Interviewer: The target is a bacterial glycosyltransferase, with this sequence: MVTKISIITVCYNSASTIRDTLRSVADQTHPHIEHIIVDGGSSDETVSLVQQYRRHSGPLVSEPDRGIYDAMNKGLALASGDVVGFLNSDDAYADTNVLSRVAEVFAMQTVDACYGDLVYVAANNPNRVVRYWRSRPYQPGLCSRGWMPAHPTFYVRRQAYQRYGGFDDSLRIAADFEICLRLLEVQRLRVTYLPGVLVRMRTGGVSNASLRNVVRSNREVAQALRKHGFPAGLPLILGKLASKLAQLRWSLMAPRV

The starting minibinder is: SKKARQAIYGLYLLQYVDDPNDAKRLARVIERVILGKPFTSDFTEDDRLFGEEVKLFFEDFMQ

The two are predicted to dock like this:
């Protein structure tokens, strides 16, 4: 009757941010939450903070991993809820009703997945919105043209992950794009857009290492597209540019975001 | 043309950069890659590593 939601948080040396993340999950009004923590072998206070501040029961695993998607797959294997979502150790839910709104979608609609909007917040001031990621209703072919849902807002029935698999952890950065492409456009899950900000995501400062990850991410997108028989080239890039300009126009027109 | 497409790809990469000084530095790196020019001494090792990633990106998207 009441949808059980598994929330997977992966962490590594996250003592400076994880309390806010844990609090945002603890404060959710939805009554059936399994909060799964997969820690990559932290050496700081991360694990002790989880033990102290996590309110919803769930597995806690602490061991070295082969990267963020390896950790996410470990969490996915432990999940027992009807619906699975991910919340990173430096992100937070936008308000206390996020998971109840997600649960309502899965209770009221015949869908396998949903996604919504997010905001980027300043790393040093999580109350300062830096950028708005407004998504759009899904249409077949969007992912193959360079679009993806904001993955921190992407909730999927656990049965779909069981049937079609989790993250391709040979990808270092863009396995979130690959899983969205595969589930939405190859496997054709029934998906709906839940308008509204679900997640506050911290931005990092820009550096050459950060910029190299942007480049590497786009190379992995090309690899994911080719893996599934889709072309990757100029139309993809033009589509991503058009999407970015639309986001900028909306940001300039939106008075309080 | 190949250089025009690379310039479009370079502009795409630059849209991810919010800081104008970082954008200017990154644009100089991308320009060197497109034109095949060596990096002068005012470029850092991180700039050169970024340039190698840009070359690989172009190869992936020029196919």
């Amino acid at each position: 009757m009441v949808t059980k939601i598994s929330i997977i948080t992966v962490c590594y040396n996250s003592a400076s941010t994880i309390r806010d993340t844990l609090r945002s999950v603890a404060d959710q009004t939805h009554p059936h939450i399994e909060h799964i923590i997969v820690d990559g072998g932290s050496s700081d206070e991360t694990v002790s903070l989880v033990q102290q501040y996590r309110r919803h029961s769930g597995p806690l695993v602490s061991e070295p991993d082969r990267g963020i998607y390896d950790a996410m797959n470990k969490g996915l294997a432990l999940a027992s809820g009807d619906v699975v979502g991910f919340l990173n150790s430096d992100d937070a839910y936008a308000d206390t009703n996020v998971l109840s709104r997600v649960a309502e979608v899965f209770a009221m609609q015949t869908v396998d997945a949903c996604y919504g909007d997010l905001v980027y917040v300043a790393a040093n001031n999580p109350n300062r919105v830096v950028r708005y990621w407004r998504s759009r209703p899904y249409q077949p072919g969007l992912c193959s043209r360079g679009w993806m849902p904001a993955h921190p807002t992407f909730y999927v029935r656990r049965q779909a992950y069981q049937r079609y698999g989790g993250f391709d952890d040979s990808l270092r950065i863009a396995a979130d794009f690959e899983i969205c492409l595969r589930l939405l456009e190859v496997q054709r899950l029934r998906v709906t857009y839940l308008p509204g900000v679900l997640v506050r995501m911290r931005t990092g400062g820009v550096s050459n290492a950060s910029l190299r990850n942007v480049v590497r991410s786009n190379r992995e997108v090309a690899q994911a597209l080719r893996k599934h028989g889709f072309p990757a080239g100029l139309p993809l890039i033009l589509g991503k540019l058009a999407s970015k300009l639309a986001q900028l126009r909306w940001s300039l027109m939106a008075p309080r975001v | 043309s190949k250089k025009a497409r690379q310039a479009i790809y370079g502009l795409y990469l630059l849209q991810y950069v919010d800081d104008p000084n970082d954008a200017k530095r990154l644009a100089r790196v991308i320009e060197r890659v497109i034109l095949g020019k060596p990096f002068t001494s005012d470029f850092t090792e991180d700039d050169r590593l970024f340039g190698e990633e840009v070359k690989l990106f172009f190869e992936d998207f020029m196919q």

Designer: No binder here has been made or tested; all structures and binding effects are predictions.

Interviewer: With Q15W, in the binder's first helix, is binding to the target tightened or loosened?

Designer: Seemingly neither, in the prediction. Gln15 rests against the target's Lys244. Tryptophan keeps that contact and reaches the neighbouring Leu245 and Leu248, while binder Asp18 gains a salt bridge to target Arg131. The added contacts bring no clear benefit, so the starting design remains the parent.

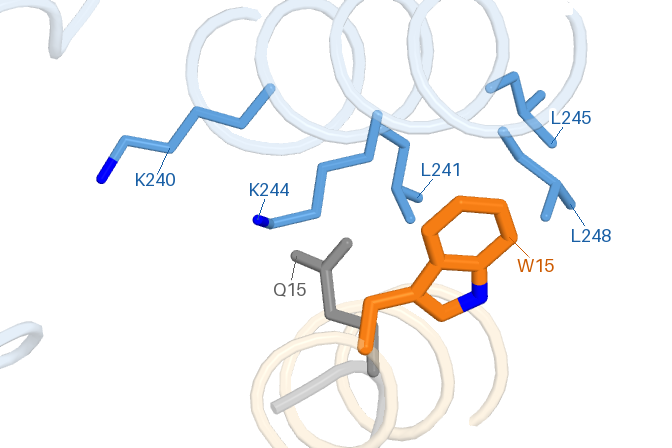
Q15W near target Lys244, Leu245 and Leu248, with the old side chain gray, the new one orange and target residues blue. Dashes in these pictures mark polar contacts in a single prediction; the text counts only contacts that most of the models share.

Interviewer: Is the design with L49E and L56K, both in the third helix, a poorer binder than the parent?

Designer: No, it is predicted to be equivalent. Glu49 trades leucine's packing against target Arg212 for a salt bridge, and Lys56 lies against target Arg219 as leucine does. Binder Glu53 loses touch with target Val215. Both positions seem to tolerate long, charged side chains, but neither replacement is kept.

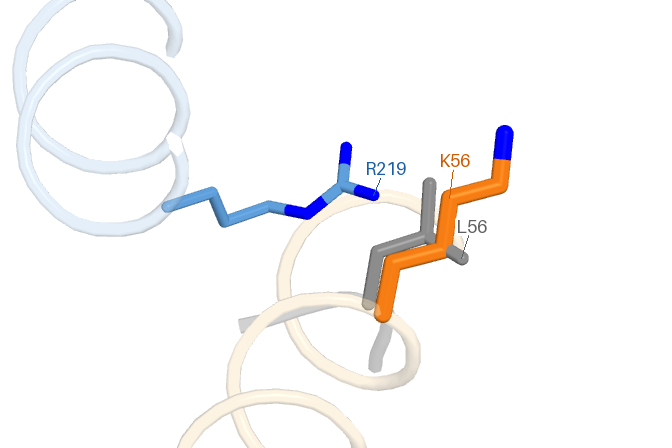
L56K beside target Arg219.

Interviewer: Following D60V, late in the third helix, how does the binder compare with the parent?

Designer: It is predicted to bind better. Asp60 forms a salt bridge with target Arg219; valine gives that up but still nestles against the arginine, while binder Phe61 loses contact with target Leu236. Valine may suit the arginine's hydrocarbon stem and cost less to shield from water, especially as binder Glu53 already pairs with the charge. This design becomes the parent.

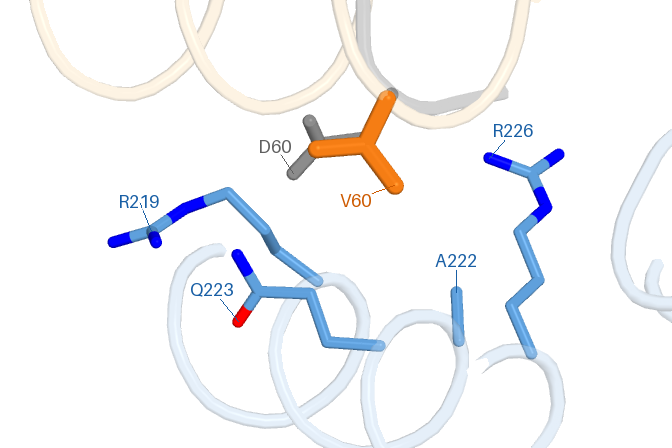
D60V with target Arg219, Ala222, Gln223 and Arg226.

Interviewer: With E53L, midway along that helix, is binding tightened or loosened?

Designer: Greatly loosened, by the look of the prediction. Glu53 lies against target Val215 and Arg216 and forms salt bridges with Arg216 and Arg219. The leucine design has no reliable placement on the target, but removing a negative charge from between those arginines is a likely cause. Glu53 stays.

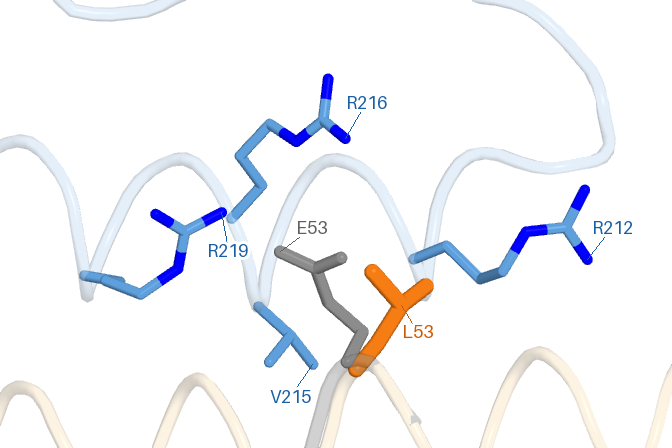
E53L laid onto the parent's pose, with target Arg212, Val215, Arg216 and Arg219.

Interviewer: Is the Y9I design, altered in the first helix, a poorer binder than the parent?

Designer: Yes, a far poorer one, as modelled. Tyr9 covers target Leu234 and Ile237 and hydrogen-bonds to the Leu234 backbone. Isoleucine is hydrophobic too, but lacks the ring's reach and the hydroxyl, which may be why it cannot substitute. Its own contacts are uncertain, and the parent stands.

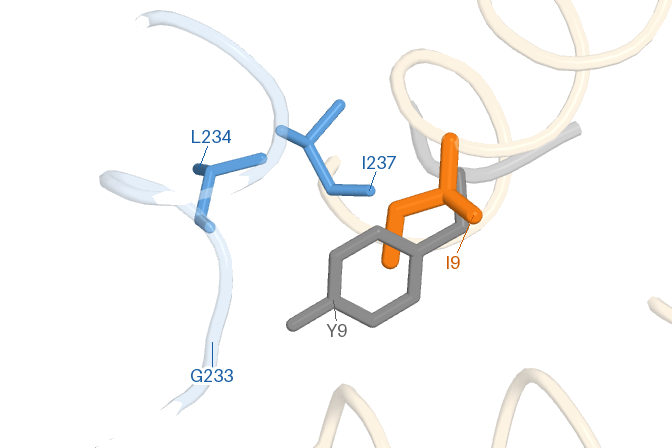
Y9I with target Gly233, Leu234 and Ile237.

Interviewer: Following E53H, how does binding compare with the parent's?

Designer: It is predicted to be far worse, with no dependable bound arrangement. Histidine is polar but cannot supply glutamate's negative charge to target Arg216 and Arg219. Taken with leucine, this suggests that the charge itself matters, so Glu53 is retained.

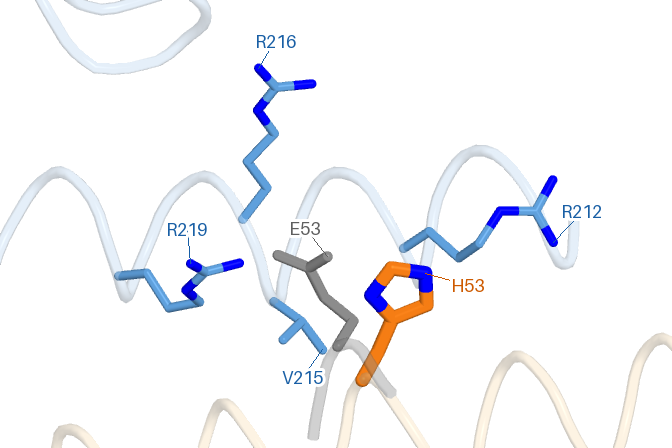
E53H with target Arg212, Val215, Arg216 and Arg219.

Interviewer: With I8A in the first helix and F57W in the third, is binding tightened or loosened?

Designer: Sharply loosened, the prediction suggests. Ile8 only grazes target Leu234 and Leu238, whereas Phe57 sits against target Val215 and Asn218. Tryptophan may be too bulky there, but the complex is uncertain and the alanine could contribute as well. Neither is carried forward.

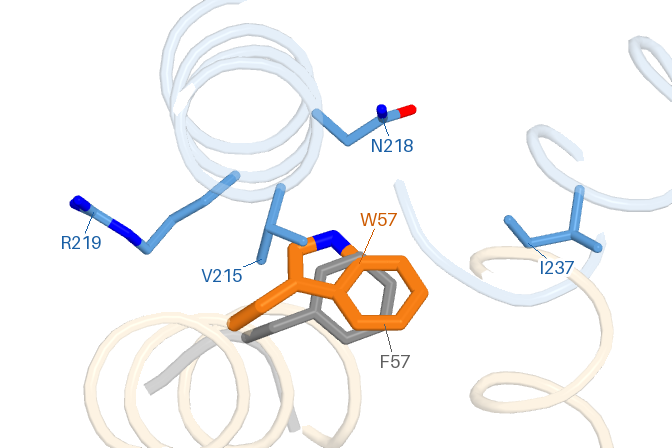
F57W with target Val215, Asn218, Arg219 and Ile237.

Interviewer: Does V17W, in the loop after the first helix, give a poorer binder than the parent?

Designer: Yes, it is predicted to be poorer. Val17 makes a compact hydrophobic contact with target Leu211. A large indole ring might crowd that spot or disturb the loop, though there is no trustworthy pose to show either. Valine stays.

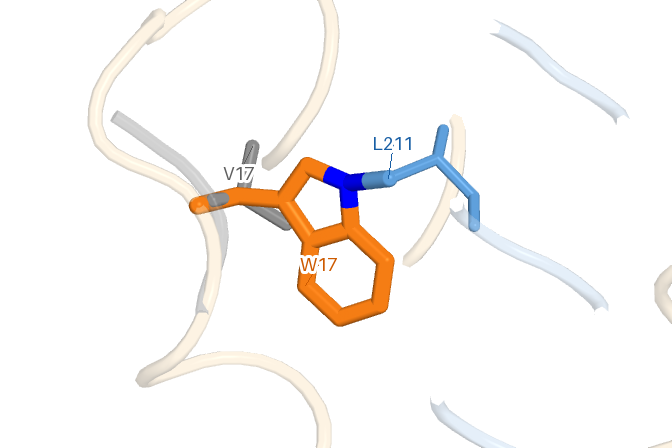
V17W beside target Leu211.

Interviewer: Following L13I in the first helix and L49F in the third, how does the binder compare?

Designer: It is expected to bind worse than the parent and is set aside. Ile13 still meets target Val215, Phe49 still meets target Arg212, and binder Gln63 gains a backbone hydrogen bond to target Arg226. The contacts do not explain the decline, and either replacement could be responsible.

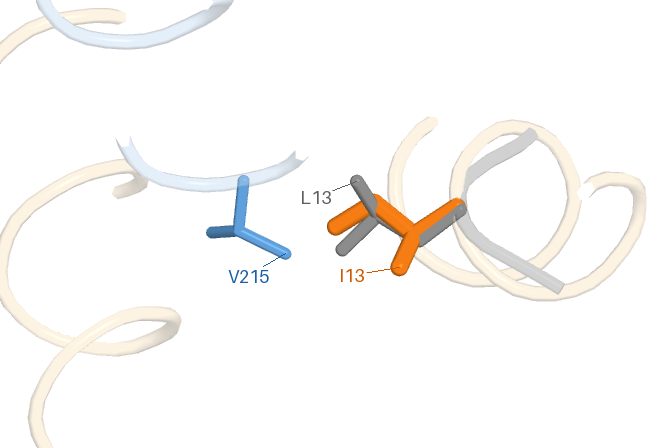
L13I beside target Val215.

Interviewer: With F57E and, at the binder's tail, Q63E, is binding tightened or loosened?

Designer: Loosened a great deal, according to the prediction, which settles on no clear pose. Gln63 hardly reaches target Arg226, while Phe57 presses on target Val215 and Asn218. Putting a charge in place of that ring is the likelier problem, although its effect is not isolated. The parent is unchanged.

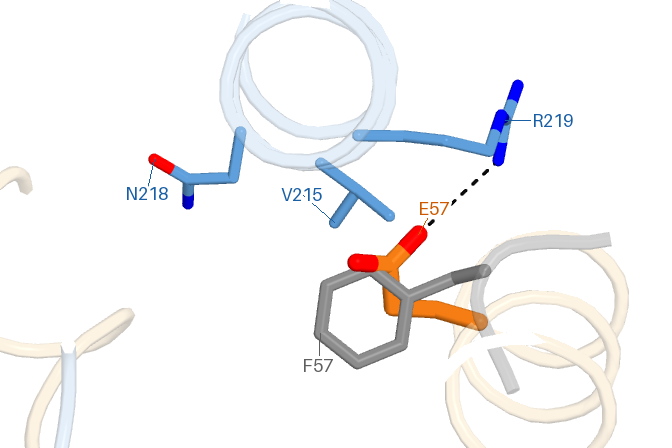
F57E with target Val215, Asn218 and Arg219.

Interviewer: Is the design combining E31L, in the second helix, with L49A a poorer binder?

Designer: Yes, it is computed to be poorer than the parent, and its placement is doubtful. Alanine probably gives up much of Leu49's packing along target Arg212. Glu31 has no consistent target contact, but leucine there could affect the binder's own fold. Both replacements are dropped.

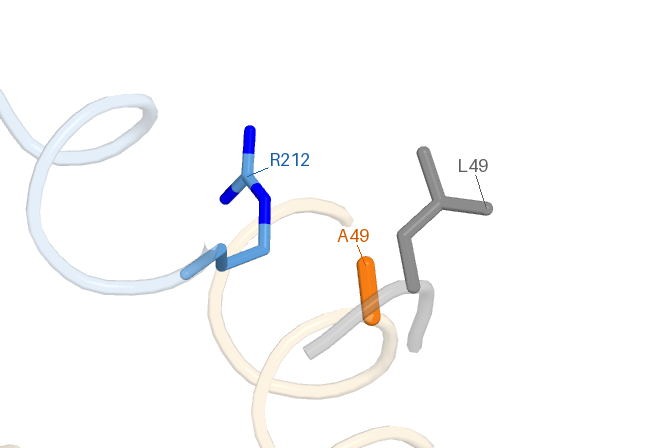
L49A beside target Arg212.

Interviewer: Following F50L, in the third helix, how does the binder compare with the parent?

Designer: It is predicted to bind far better. Phe50 touches target Leu211, Arg212 and Val215, and leucine keeps all but Val215. Elsewhere, binder Leu13 reaches target Asn218, binder Asp22 meets target Leu211, and binder Tyr16 hydrogen-bonds to target Lys240. The binder's Arg5 and Tyr12 lose contact with target Leu234 and Leu241, respectively. The smaller side chain may let the helices settle more comfortably against the target. This is the new parent.

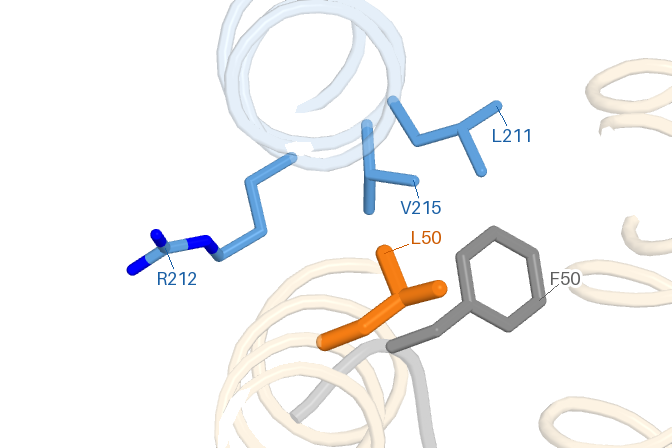
F50L with target Leu211, Arg212 and Val215.

Interviewer: With L13F, is binding tightened or loosened?

Designer: Much loosened, as modelled. Phenylalanine touches target Val215 and Asn218 just as leucine does, and binder Tyr12 and Gln15 pick up target Leu241 and Lys244. However, binder Tyr16 loses its hydrogen bond to target Lys240, and binder Tyr9 and Val60 part from target Gly233 and Ala222. The ring may act as a wedge that shifts the wider interface. Leu13 stays.

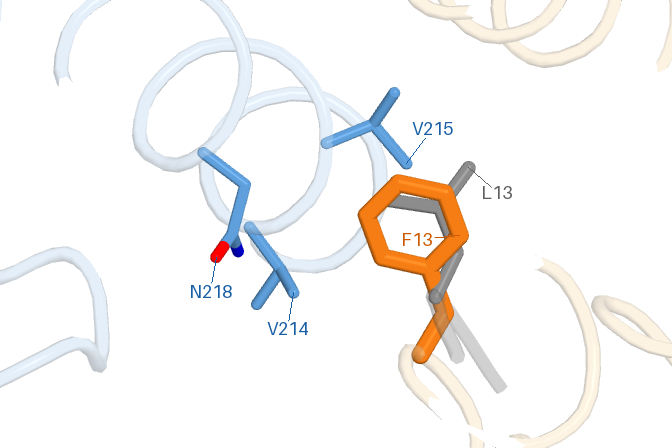
L13F with target Val214, Val215 and Asn218.

Interviewer: Is the design with Y9V and, near the third helix's end, F61Y a poorer binder than the parent?

Designer: Yes, a poorer binder by prediction. Val9 keeps target Ile237 but loses tyrosine's contacts with Gly233 and Leu234. Tyr61 gives up phenylalanine's contact with target Leu236 and gains hydrogen bonds to the target backbone at Asn218 and, through its own backbone, Leu234. Binder Arg5 also regains Leu234. Given Y9I, losing the ring at position 9 may outweigh these gains. The pair is not kept.

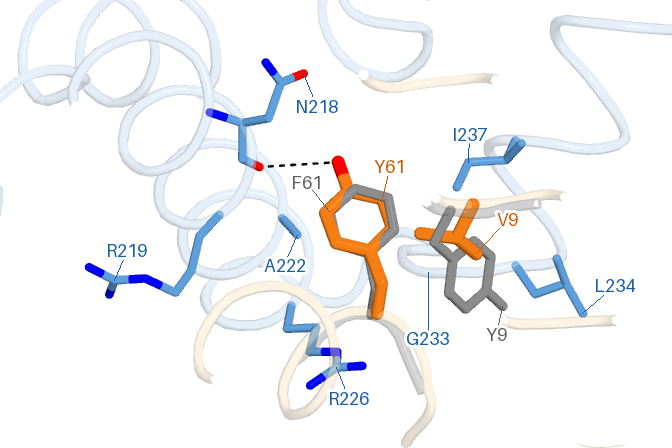
F61Y and Y9V with target Asn218, Ala222, Gly233, Leu234 and Ile237.

Interviewer: Following L26Q, in the second helix, together with E53W, how does the binder compare?

Designer: It is predicted to bind far worse than the parent, and no convincing complex emerges. Glutamine puts a polar group where Leu26 meets target Leu211, and tryptophan removes the charge facing target Arg216 and Arg219. The other Glu53 replacements suggest that the latter could suffice, leaving L26Q's share unknown. The parent stands.

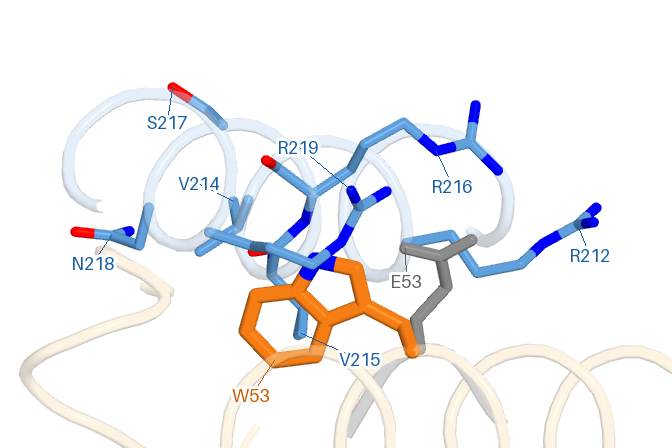
E53W laid onto the parent's pose, with target Arg212, Val215, Arg216 and Arg219.

Interviewer: With R25Q, also in the second helix, is binding tightened or loosened?

Designer: Apparently neither, going by the prediction. Arg25 hydrogen-bonds to target Asn208, whereas glutamine leans on target Leu211. Either that bond is worth little or the new packing offsets it. The parent keeps its arginine.

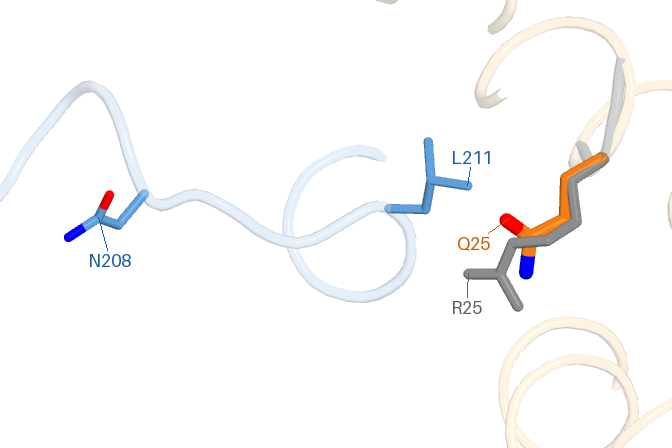
R25Q with target Asn208 and Leu211.

Interviewer: Is the design pairing Y12D, in the first helix, with L49E a poorer binder than the parent?

Designer: Yes, it is expected to be poorer. Tyr12 hydrogen-bonds to target Asn218 and Lys240 and lies against Ile237 and Lys240. Aspartate keeps Ile237 and forms a salt bridge to Lys240, but loses the rest. Glu49 again pairs with target Arg212, which binder Glu53 stops touching. Since L49E seems tolerated in an earlier design, the missing tyrosine is the likelier cause. Neither replacement is adopted.

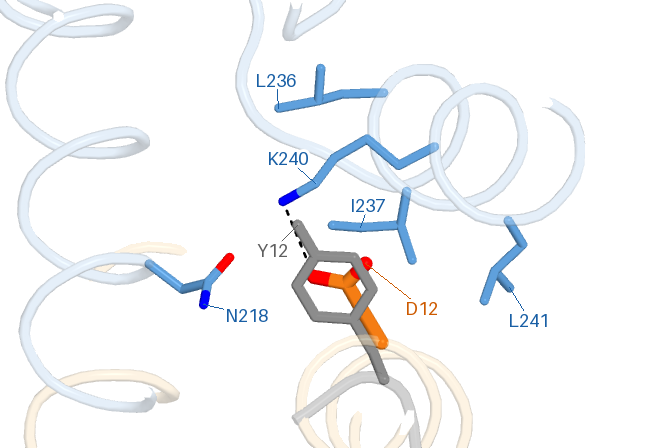
Y12D with target Asn218, Ile237 and Lys240.

Interviewer: Following F61M and M62S, at the end of the third helix, how does the binder compare?

Designer: It is predicted to bind better than the parent, and both are kept. Met61 retains phenylalanine's contacts with target Gly233 and Ile237, loses Ala222 and Leu236, and adds a backbone hydrogen bond to target Arg226. Ser62 just brushes that arginine, whereas Met62 has no lasting contact. Binder Arg5 and Ile8 gain packing with target Leu234 and Ile237. Meanwhile, binder Tyr12 loses its hydrogen bond to target Asn218, and binder Glu53 and Phe57 part from target Arg212 and Val215. A flexible methionine may fit better, or serine may suit an exposed site; the effects cannot be separated.

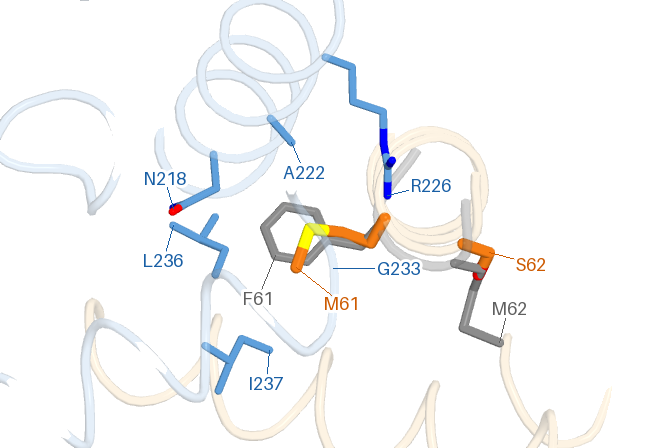
F61M and M62S with target Ala222, Arg226, Gly233, Leu236 and Ile237.

Interviewer: Which design ranks highest overall?

Designer: The one carrying F50L, D60V, F61M and M62S, which has a confidently modelled interface and is predicted to bind far better than the start. Its sequence is: SKKARQAIYGLYLLQYVDDPNDAKRLARVIERVILGKPFTSDFTEDDRLLGEEVKLFFEVMSQ

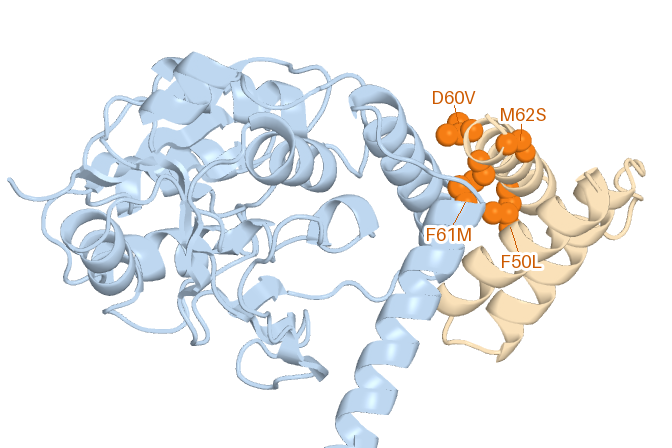
The whole final complex, with the target pale blue, the binder pale orange and side chains that differ from the start as orange spheres.

Interviewer: What does this target want from a binder?

Designer: The predictions favor well-fitted hydrophobic packing around a precisely placed negative charge. That charge is binder Glu53, facing target Arg216 and Arg219. Other salt bridges seem less valuable: valine outranks aspartate at binder position 60, and glutamate at 49 shows no evident gain.

Around target Leu211, Arg212 and Val215, they favor moderate size, with leucine at binder positions 13 and 50 and valine at 17. Toward target Leu234, Ile237 and Lys240, they favor the binder's Tyr9 and probably Tyr12. Binder Phe57 looks worth keeping beside target Asn218, as does Met61 with Ser62, though that evidence comes from paired replacements. Binder positions 15, 25 and 56 appear more forgiving.

The predictions argue against removing the charge at 53, shortening those tyrosines, or placing aromatic bulk at 13, 17 or 50.